Client: The target is a sulfotransferase family protein from Cobetia.

Target sequence: MSWQSYKKSDKKRFSSYYKFSFVRNPYDRALSAYRYILSGGNQGKQDLAIAKEMAEYSDFDDFVARGLWQGAFRSHLLFLSQSSFVMDGNETLMVDFLGHFETLDKDFQQVANKLGISGEIAHRNKGSVEAGAGMTAATREKLAILYAQDFVNFGYTP

Starting binder: EREKVEVEAYPRVNGDIRELDGPRVWVRVPRDEVLRFIDRELERQDREFPGLVPIFLAKLIDS

Folding the sequences together gives this model.
């Protein structure tokens, strides 16, 4: 569901409504998607078939090295770059505000300010644990190449 | 003045990630509940589709 899909479905609201989204560290995102699909995803027929293919790689490092570059995984919604959802082909941001999962408390307040609303965000800790810390250097390098756009565009450090 | 924010809710799918392009859902949420609503939708999306990048569209509505 990229910005083009939202615009196509309701061009008037897309033009006039406040648009915001949230991105996350590309290492954490890739690992989360891997674990989700490996566990059977939504448990539907298609997800279970993809899970079976993913299970043939010995671990996440093996999956990144060999599997993630294959058509079925590479084109999968959860492994597309985050830039592809919120930017156009010239790297222009197509939403009005981009928050980060690692700082949700702060970023929700900015959304509230822009919308002229108030609300309570108490005891919120939406941040992930330290992304990439358990990955091999080779895995981090390959993900940094694959998701270079996301690291640069969203201010993450490889 | 107002009291509601019209927000596009992330559509619920039958657990099949390929159906994420389903019909858009628009809800009108009381102004003082909007942040909690968005937080719950983010938590649901992260649980059901980790790694998806949602886009929210919202506008304060006079009612």
């Amino acid at each position: 569901m990229s910005w083009q899909s939202y615009k196509k479905s309701d061009k008037k609201r897309f033009s006039s409504y406040y648009k915001f989204s949230f991105v996350r560290n590309p290492y954490d995102r890739a690992l989360s998607a891997y674990r989700y699909i490996l566990s059977g995803g939504n448990q539907g027929k298609q997800d279970l078939a993809i899970a079976k293919e993913m299970a043939e790689y010995s671990d996440f490092d093996d999956f990144v090295a060999r599997g993630l570059w294959q058509g079925a995984f590479r084109s999968h919604l959860l492994f597309l770059s985050q830039s592809s959802f919120v930017m156009d082909g010239n790297e222009t941001l197509m939403v009005d505000f981009l928050g980060h999962f690692e700082t949700l408390d702060k970023d929700f307040q900015q959304v509230a300010n822009k919308l002229g609303i108030s609300g309570e965000i108490a005891h919120r800790n939406k941040g992930s644990v330290e992304a990439g810390a358990g990955m091999t250097a080779a895995t981090r390098e390959k993900l940094a190449i694959l998701y270079a756009q996301d690291f640069v565009n969203f201010g993450y450090t490889p | 003045e107002r009291e509601k924010v019209e927000v596009e809710a992330y559509p619920r799918v039958n657990g099949d990630i390929r159906e994420l392009d389903g019909p858009r859902v628009w809800v009108r949420v009381p102004r003082d509940e909007v942040l909690r609503f968005i937080d719950r939708e983010l938590e649901r999306q992260d649980r059901e589709f980790p790694g998806l990048v949602p886009i929210f569209l919202a506008k304060l509505i006079d009612s």

Consultant: Every structure and outcome discussed here is computed, and none is measured.

Client: The first step changes the binder by R18Q/L35P. Its loop residue R18 hydrogen-bonds to target Q46, and its helix residue L35 lies against target A112, I117, G119 and I121. What happens?

Consultant: Predicted binding is about the same, so the starting binder remains the working design. Q18 still touches target Q46, without the hydrogen bond, and P35 meets target F108, I117 and G119. Proline may be tolerated because it is nonpolar and sits near the helix's start.

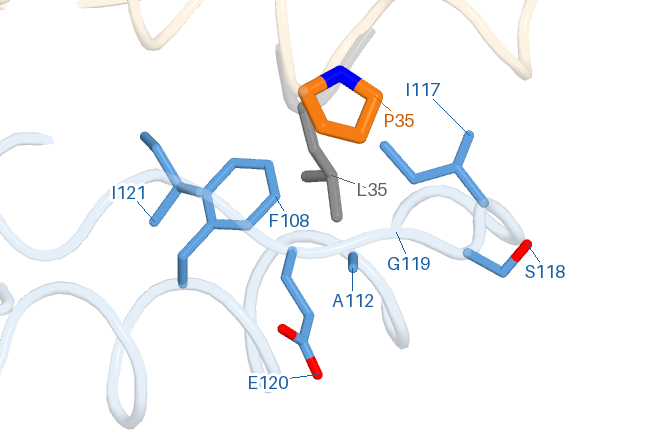
L35P beside target F108, A112 and I117 through I121, with the old side chain gray, the new one orange and target residues blue. In every panel, a dashed line is a polar contact in that particular model; only those that persist from model to model count as bonds in the text.

Client: What about E8F, in the first strand, where glutamate rests against target Y6?

Consultant: It makes no real difference to the prediction and is not kept. F8 also touches target Y6, but pairing the aromatic rings apparently adds little.

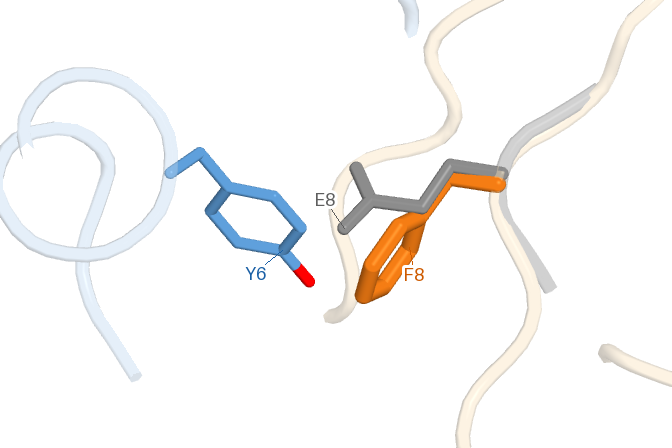
E8F beside target Y6.

Client: And L35Y/K59Y? L35 contacts the target around A112 and I121, while K59, in the third strand, leans on target Y17.

Consultant: This is a poorer predicted binder, so both are dropped. Y35 reaches further along the target loop and hydrogen-bonds to target Q109, and Y59 stays on target Y17. Binder D39 and L42 lose target F108, but that also happens harmlessly in the first step. The contacts offer no clear explanation, and either change could be responsible.

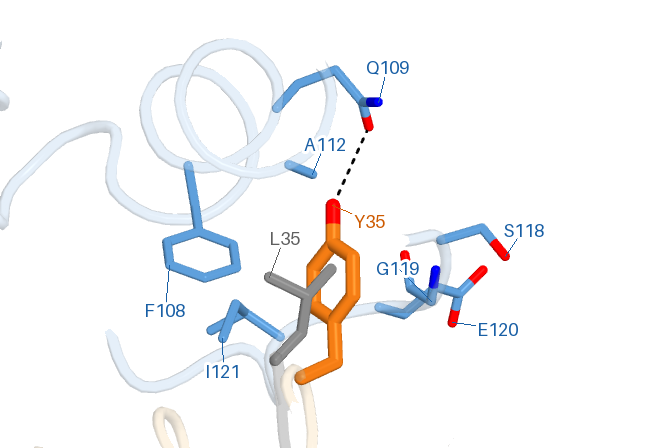
L35Y beside target F108, Q109, A112 and S118 through I121.

Client: R12Y/P54F alters two loop positions. R12 has no consistent target contact, and P54 makes a backbone hydrogen bond to target S21.

Consultant: The result is a better predicted binder and becomes the working design. Y12 still has no regular partner, and F54 keeps the same bond. Nearby, binder V53 gains a backbone bond with target M1, while binder W26 meets target D10. Replacing proline may let the loop settle differently, but the credit cannot be divided between the changes.

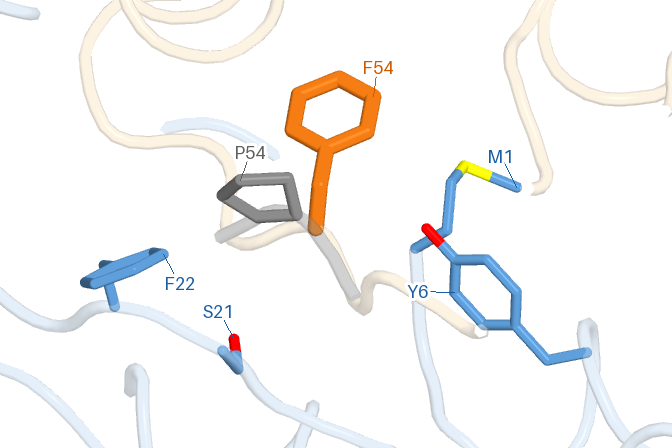
P54F with target M1, Y6, S21 and F22.

Client: How does D39M fare? This helix aspartate touches target F108 and holds target R124 through a salt bridge and a backbone hydrogen bond.

Consultant: It gives a poorer predicted binder and is discarded. Methionine lies against target L104 and F108, the links to R124 vanish, and the pose shifts. Extra nonpolar contact probably cannot replace the charge pairing.

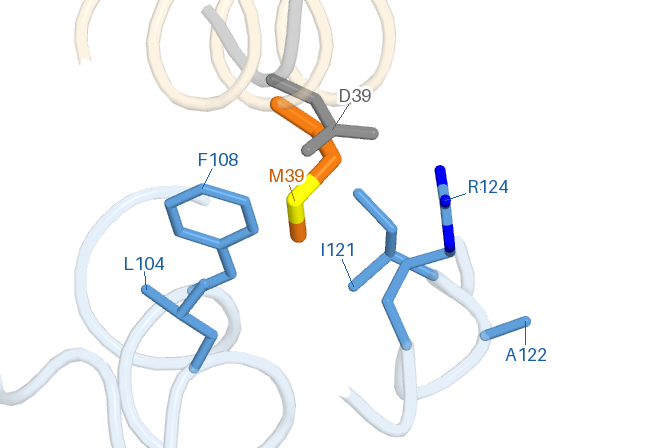
D39M with target L104, F108, I121, A122 and R124.

Client: Next is D21A/F54A, both in loops. D21 only grazes target M1, and F54 has its backbone bond to target S21.

Consultant: That makes a poorer predicted binder, so neither stays. A21 has no lasting contact, while A54 retains the bond. Binder G15, R24 and W26 lose links to target N42, S5 and D10, respectively. The ring at 54 may help shape the loop, though D21A could equally account for the decline.

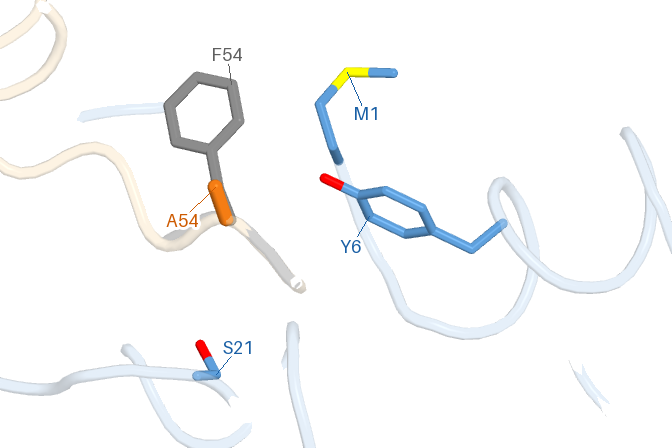
F54A with target M1, Y6 and S21.

Client: What of P50L/L60F? P50, in the loop after the helix, sits against target S32 and Y36. L60, in the third strand, brushes target L115 and I117.

Consultant: It is a far poorer predicted binder and is set aside. The complex cannot be placed reliably, so there are no new contacts to interpret. Losing proline's rigidity or crowding the strand could each be the cause.

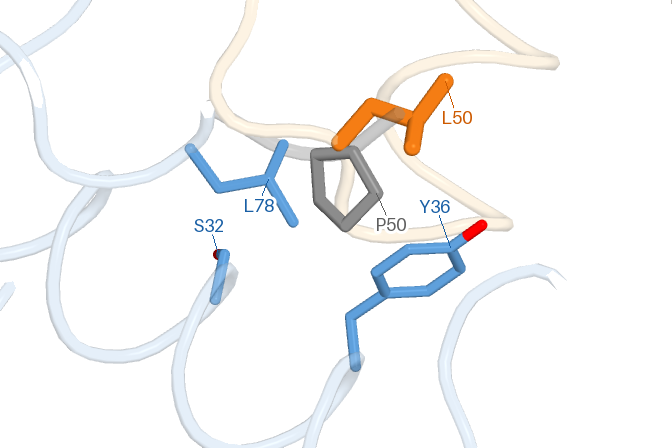
P50L with target S32, Y36 and L78.

Client: Suppose E8A shortens the strand side chain that touches target Y6.

Consultant: Predicted binding holds level, and E8 stays. Alanine makes no persistent target contact. With glutamate, phenylalanine and alanine all comparable, this position seems to contribute little.

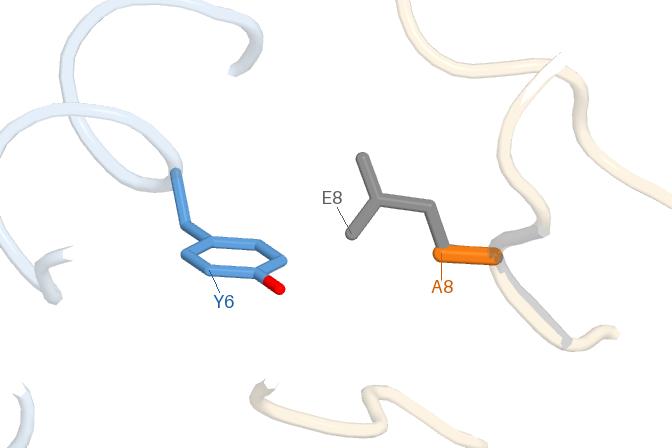
E8A beside target Y6.

Client: And D32N, just before the helix, where aspartate skims target S118?

Consultant: It is an equally good predicted binder, and the working design stands. Asparagine skims target S118 too, suggesting that the charge matters little at this margin.

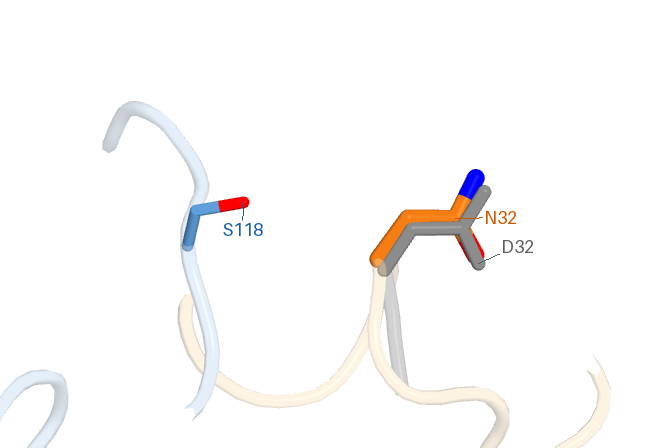
D32N beside target S118.

Client: Consider E43M/F49A. The helix residue E43 rests on target R124, and the loop residue F49 lightly touches target L78.

Consultant: The pair yields a much poorer predicted binder and is not adopted. M43 makes only faint contact with target F101 and L104, as A49 does with target Y36 and L78. Losing an acid beside arginine could hurt, as could losing the ring, and this step cannot separate them.

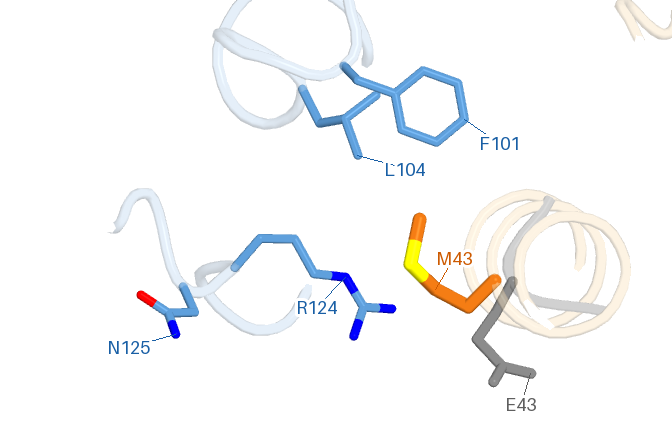
E43M with target F101, L104, R124 and N125.

Client: What does F49L do alone, at that same light contact with target L78?

Consultant: It too is a far poorer predicted binder, so F49 remains. Leucine just reaches target Y36 and L78, and the pose moves. Such sparse contacts do not explain the loss. The ring may support the binder's own loop, which would also fit the result with F49A.

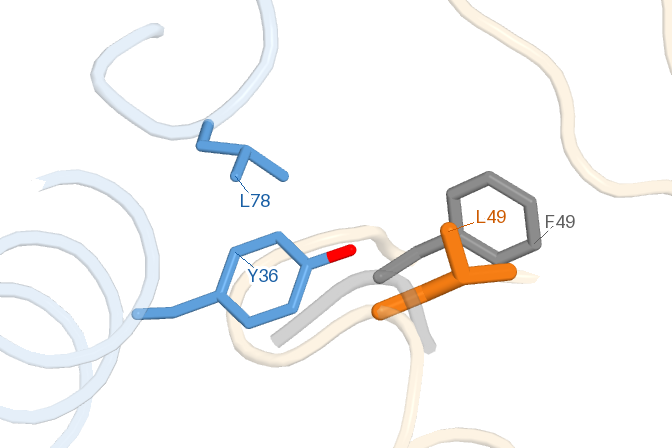
F49L with target Y36 and L78.

Client: E48F sits at the helix's end, where the backbone hydrogen-bonds to target Y36. How does it compare?

Consultant: The prediction is essentially unchanged, and the change is left out. F48 makes the same bond, which presumably depends little on the side chain.

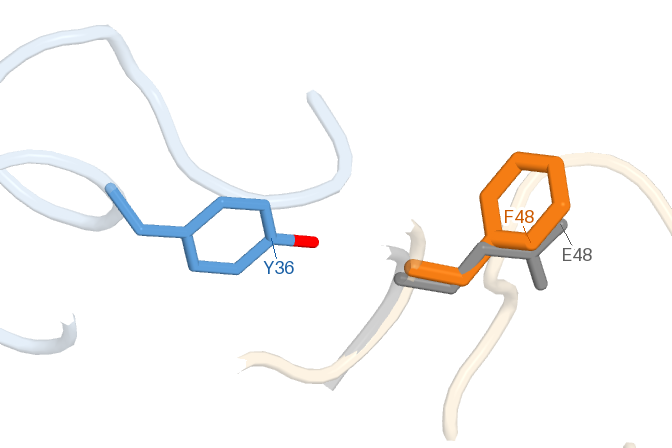
E48F beside target Y36.

Client: What about F56L? In the third strand, F56 pairs its backbone with target F20 and lays its ring against target F20 and F22.

Consultant: Leucine makes it a poorer predicted binder, so F56 stays. The backbone pairing and side-chain contact with target F20 survive, but contact with F22 goes. The larger ring is probably needed to span both target aromatics.

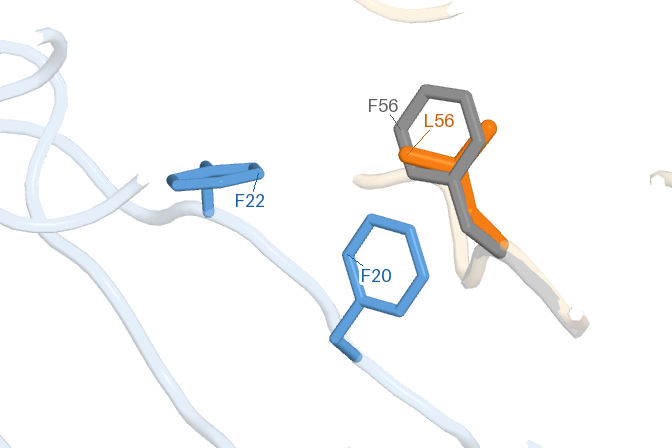
F56L with target F20 and F22.

Client: And L42V, where the helix meets target F22, F101, L104 and F108?

Consultant: It comes out about even as a predicted binder and is not carried forward. Valine loses target L104 but still reaches the phenylalanines, which appears sufficient.

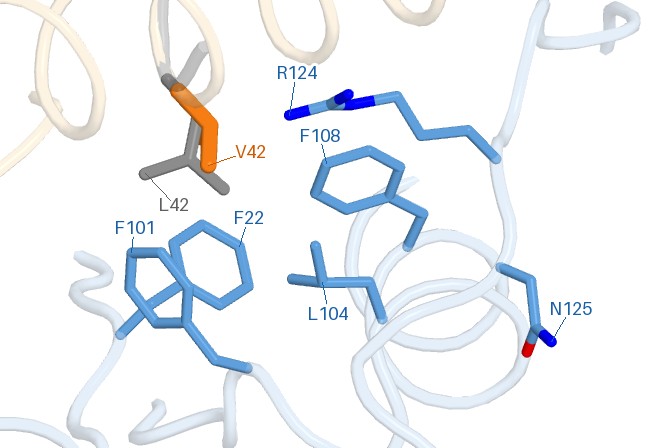
L42V with target F22, F101, L104, F108, R124 and N125.

Client: A58E/K59N changes the third strand. A58 pairs its backbone with target Y18 and touches target L115, while K59 lies along target Y17.

Consultant: This is a much poorer predicted binder, and neither is retained. E58 loses both interactions and only brushes target Y17, while N59 has no stable contact. A larger, charged residue beside target L115 may disrupt the strand pairing, though K59N may contribute.

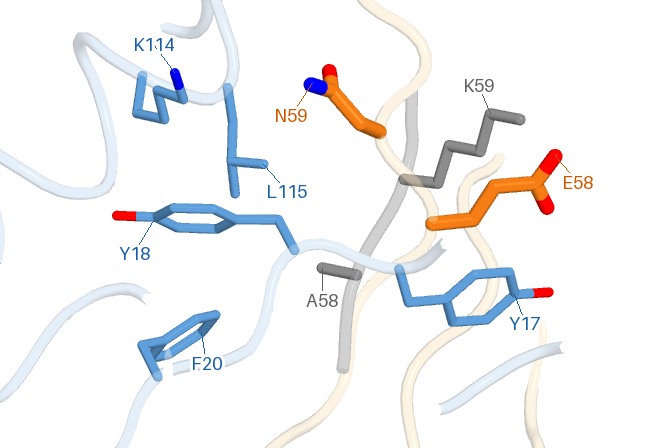
A58E/K59N with target Y17, Y18, F20, K114 and L115.

Client: How about V53P? This loop valine contacts target Q82 and F85 and shares a backbone hydrogen bond with target M1.

Consultant: It produces a better predicted binder and joins the working design. Proline gives up the M1 bond, keeps target Q82 and F85, and adds target V23. Binder Y12 now hydrogen-bonds to target D10 and lies against target F14 and M94, although binder G15, L20 and R24 lose contacts. Proline may stiffen the loop in a shape that suits this largely nonpolar site.

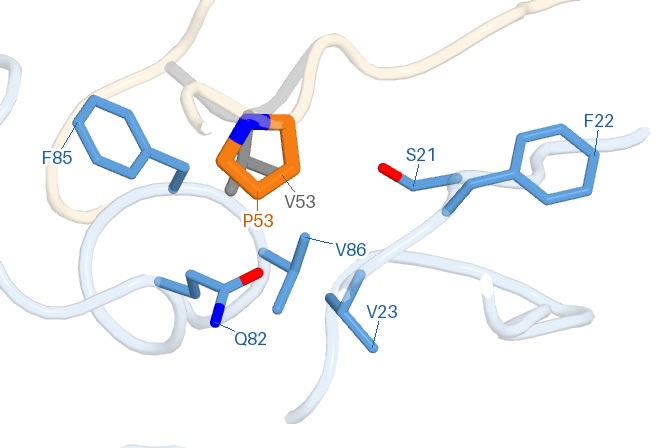
V53P with target S21, F22, V23, Q82, F85 and V86.

Client: And E19A/R24Q, both in a binder loop? E19 now touches target W3 and forms a salt bridge with target K7, while R24 grazes target Y6.

Consultant: The outcome is a far poorer predicted binder, so both are rejected. Neither new residue holds a target contact, and binder Y12 loses target D10, F14 and M94. The missing salt bridge is a plausible cause, but R24Q cannot be excluded.

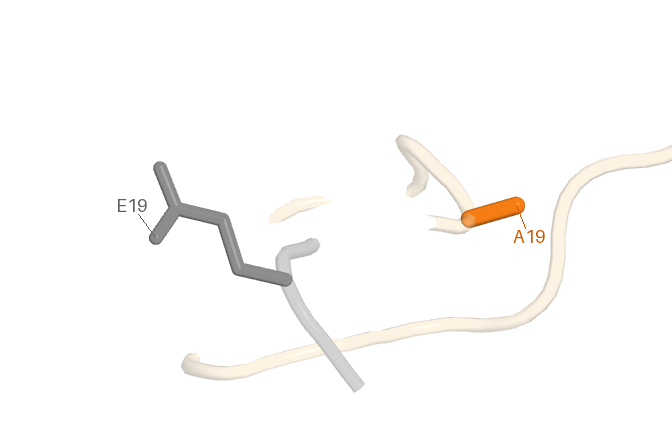
E19A, with the old binder laid onto the new pose and no target residue close enough to draw.

Client: Which design is best overall?

Consultant: The one carrying R12Y/V53P/P54F, a better predicted binder than the start, with a confidently modelled interface.

Final sequence: EREKVEVEAYPYVNGDIRELDGPRVWVRVPRDEVLRFIDRELERQDREFPGLPFIFLAKLIDS

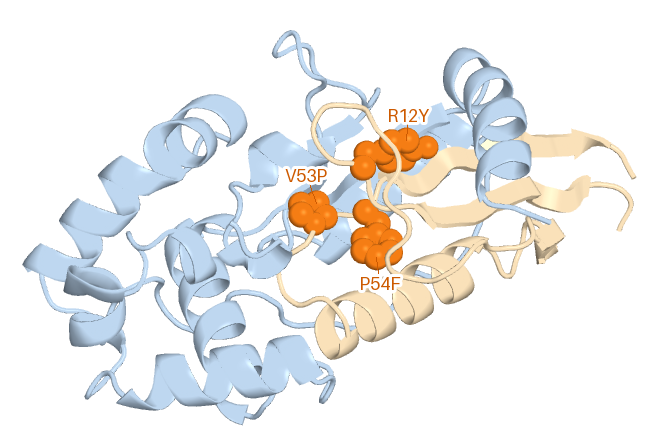
The whole final complex, with the target pale blue, the binder pale orange and side chains that differ from the start as orange spheres.

Client: So what does this target want from a binder?

Consultant: The predictions favor a binder strand that pairs with target Y18 and F20, with an aromatic ring at 56 spanning target F20 and F22, and probably a small nonpolar residue at 58. Alongside it, the binder helix offers nonpolar side chains at 35, 38 and 42 to the patch around target F108, and an acid at 39 to target R124. In the connecting loop, they favor phenylalanine at 49 and proline at 53, the latter against target V23, Q82 and F85.

Binder Y12, F54, P50 and E19 look worth keeping, though each is tested only alongside another change. Positions 8, 32 and 48 tolerate the substitutions tried, and 42 accepts valine. The predictions argue against shrinking the rings at 49 and 56, trading the acid at 39 for a nonpolar residue and, less certainly, putting a charge at 58.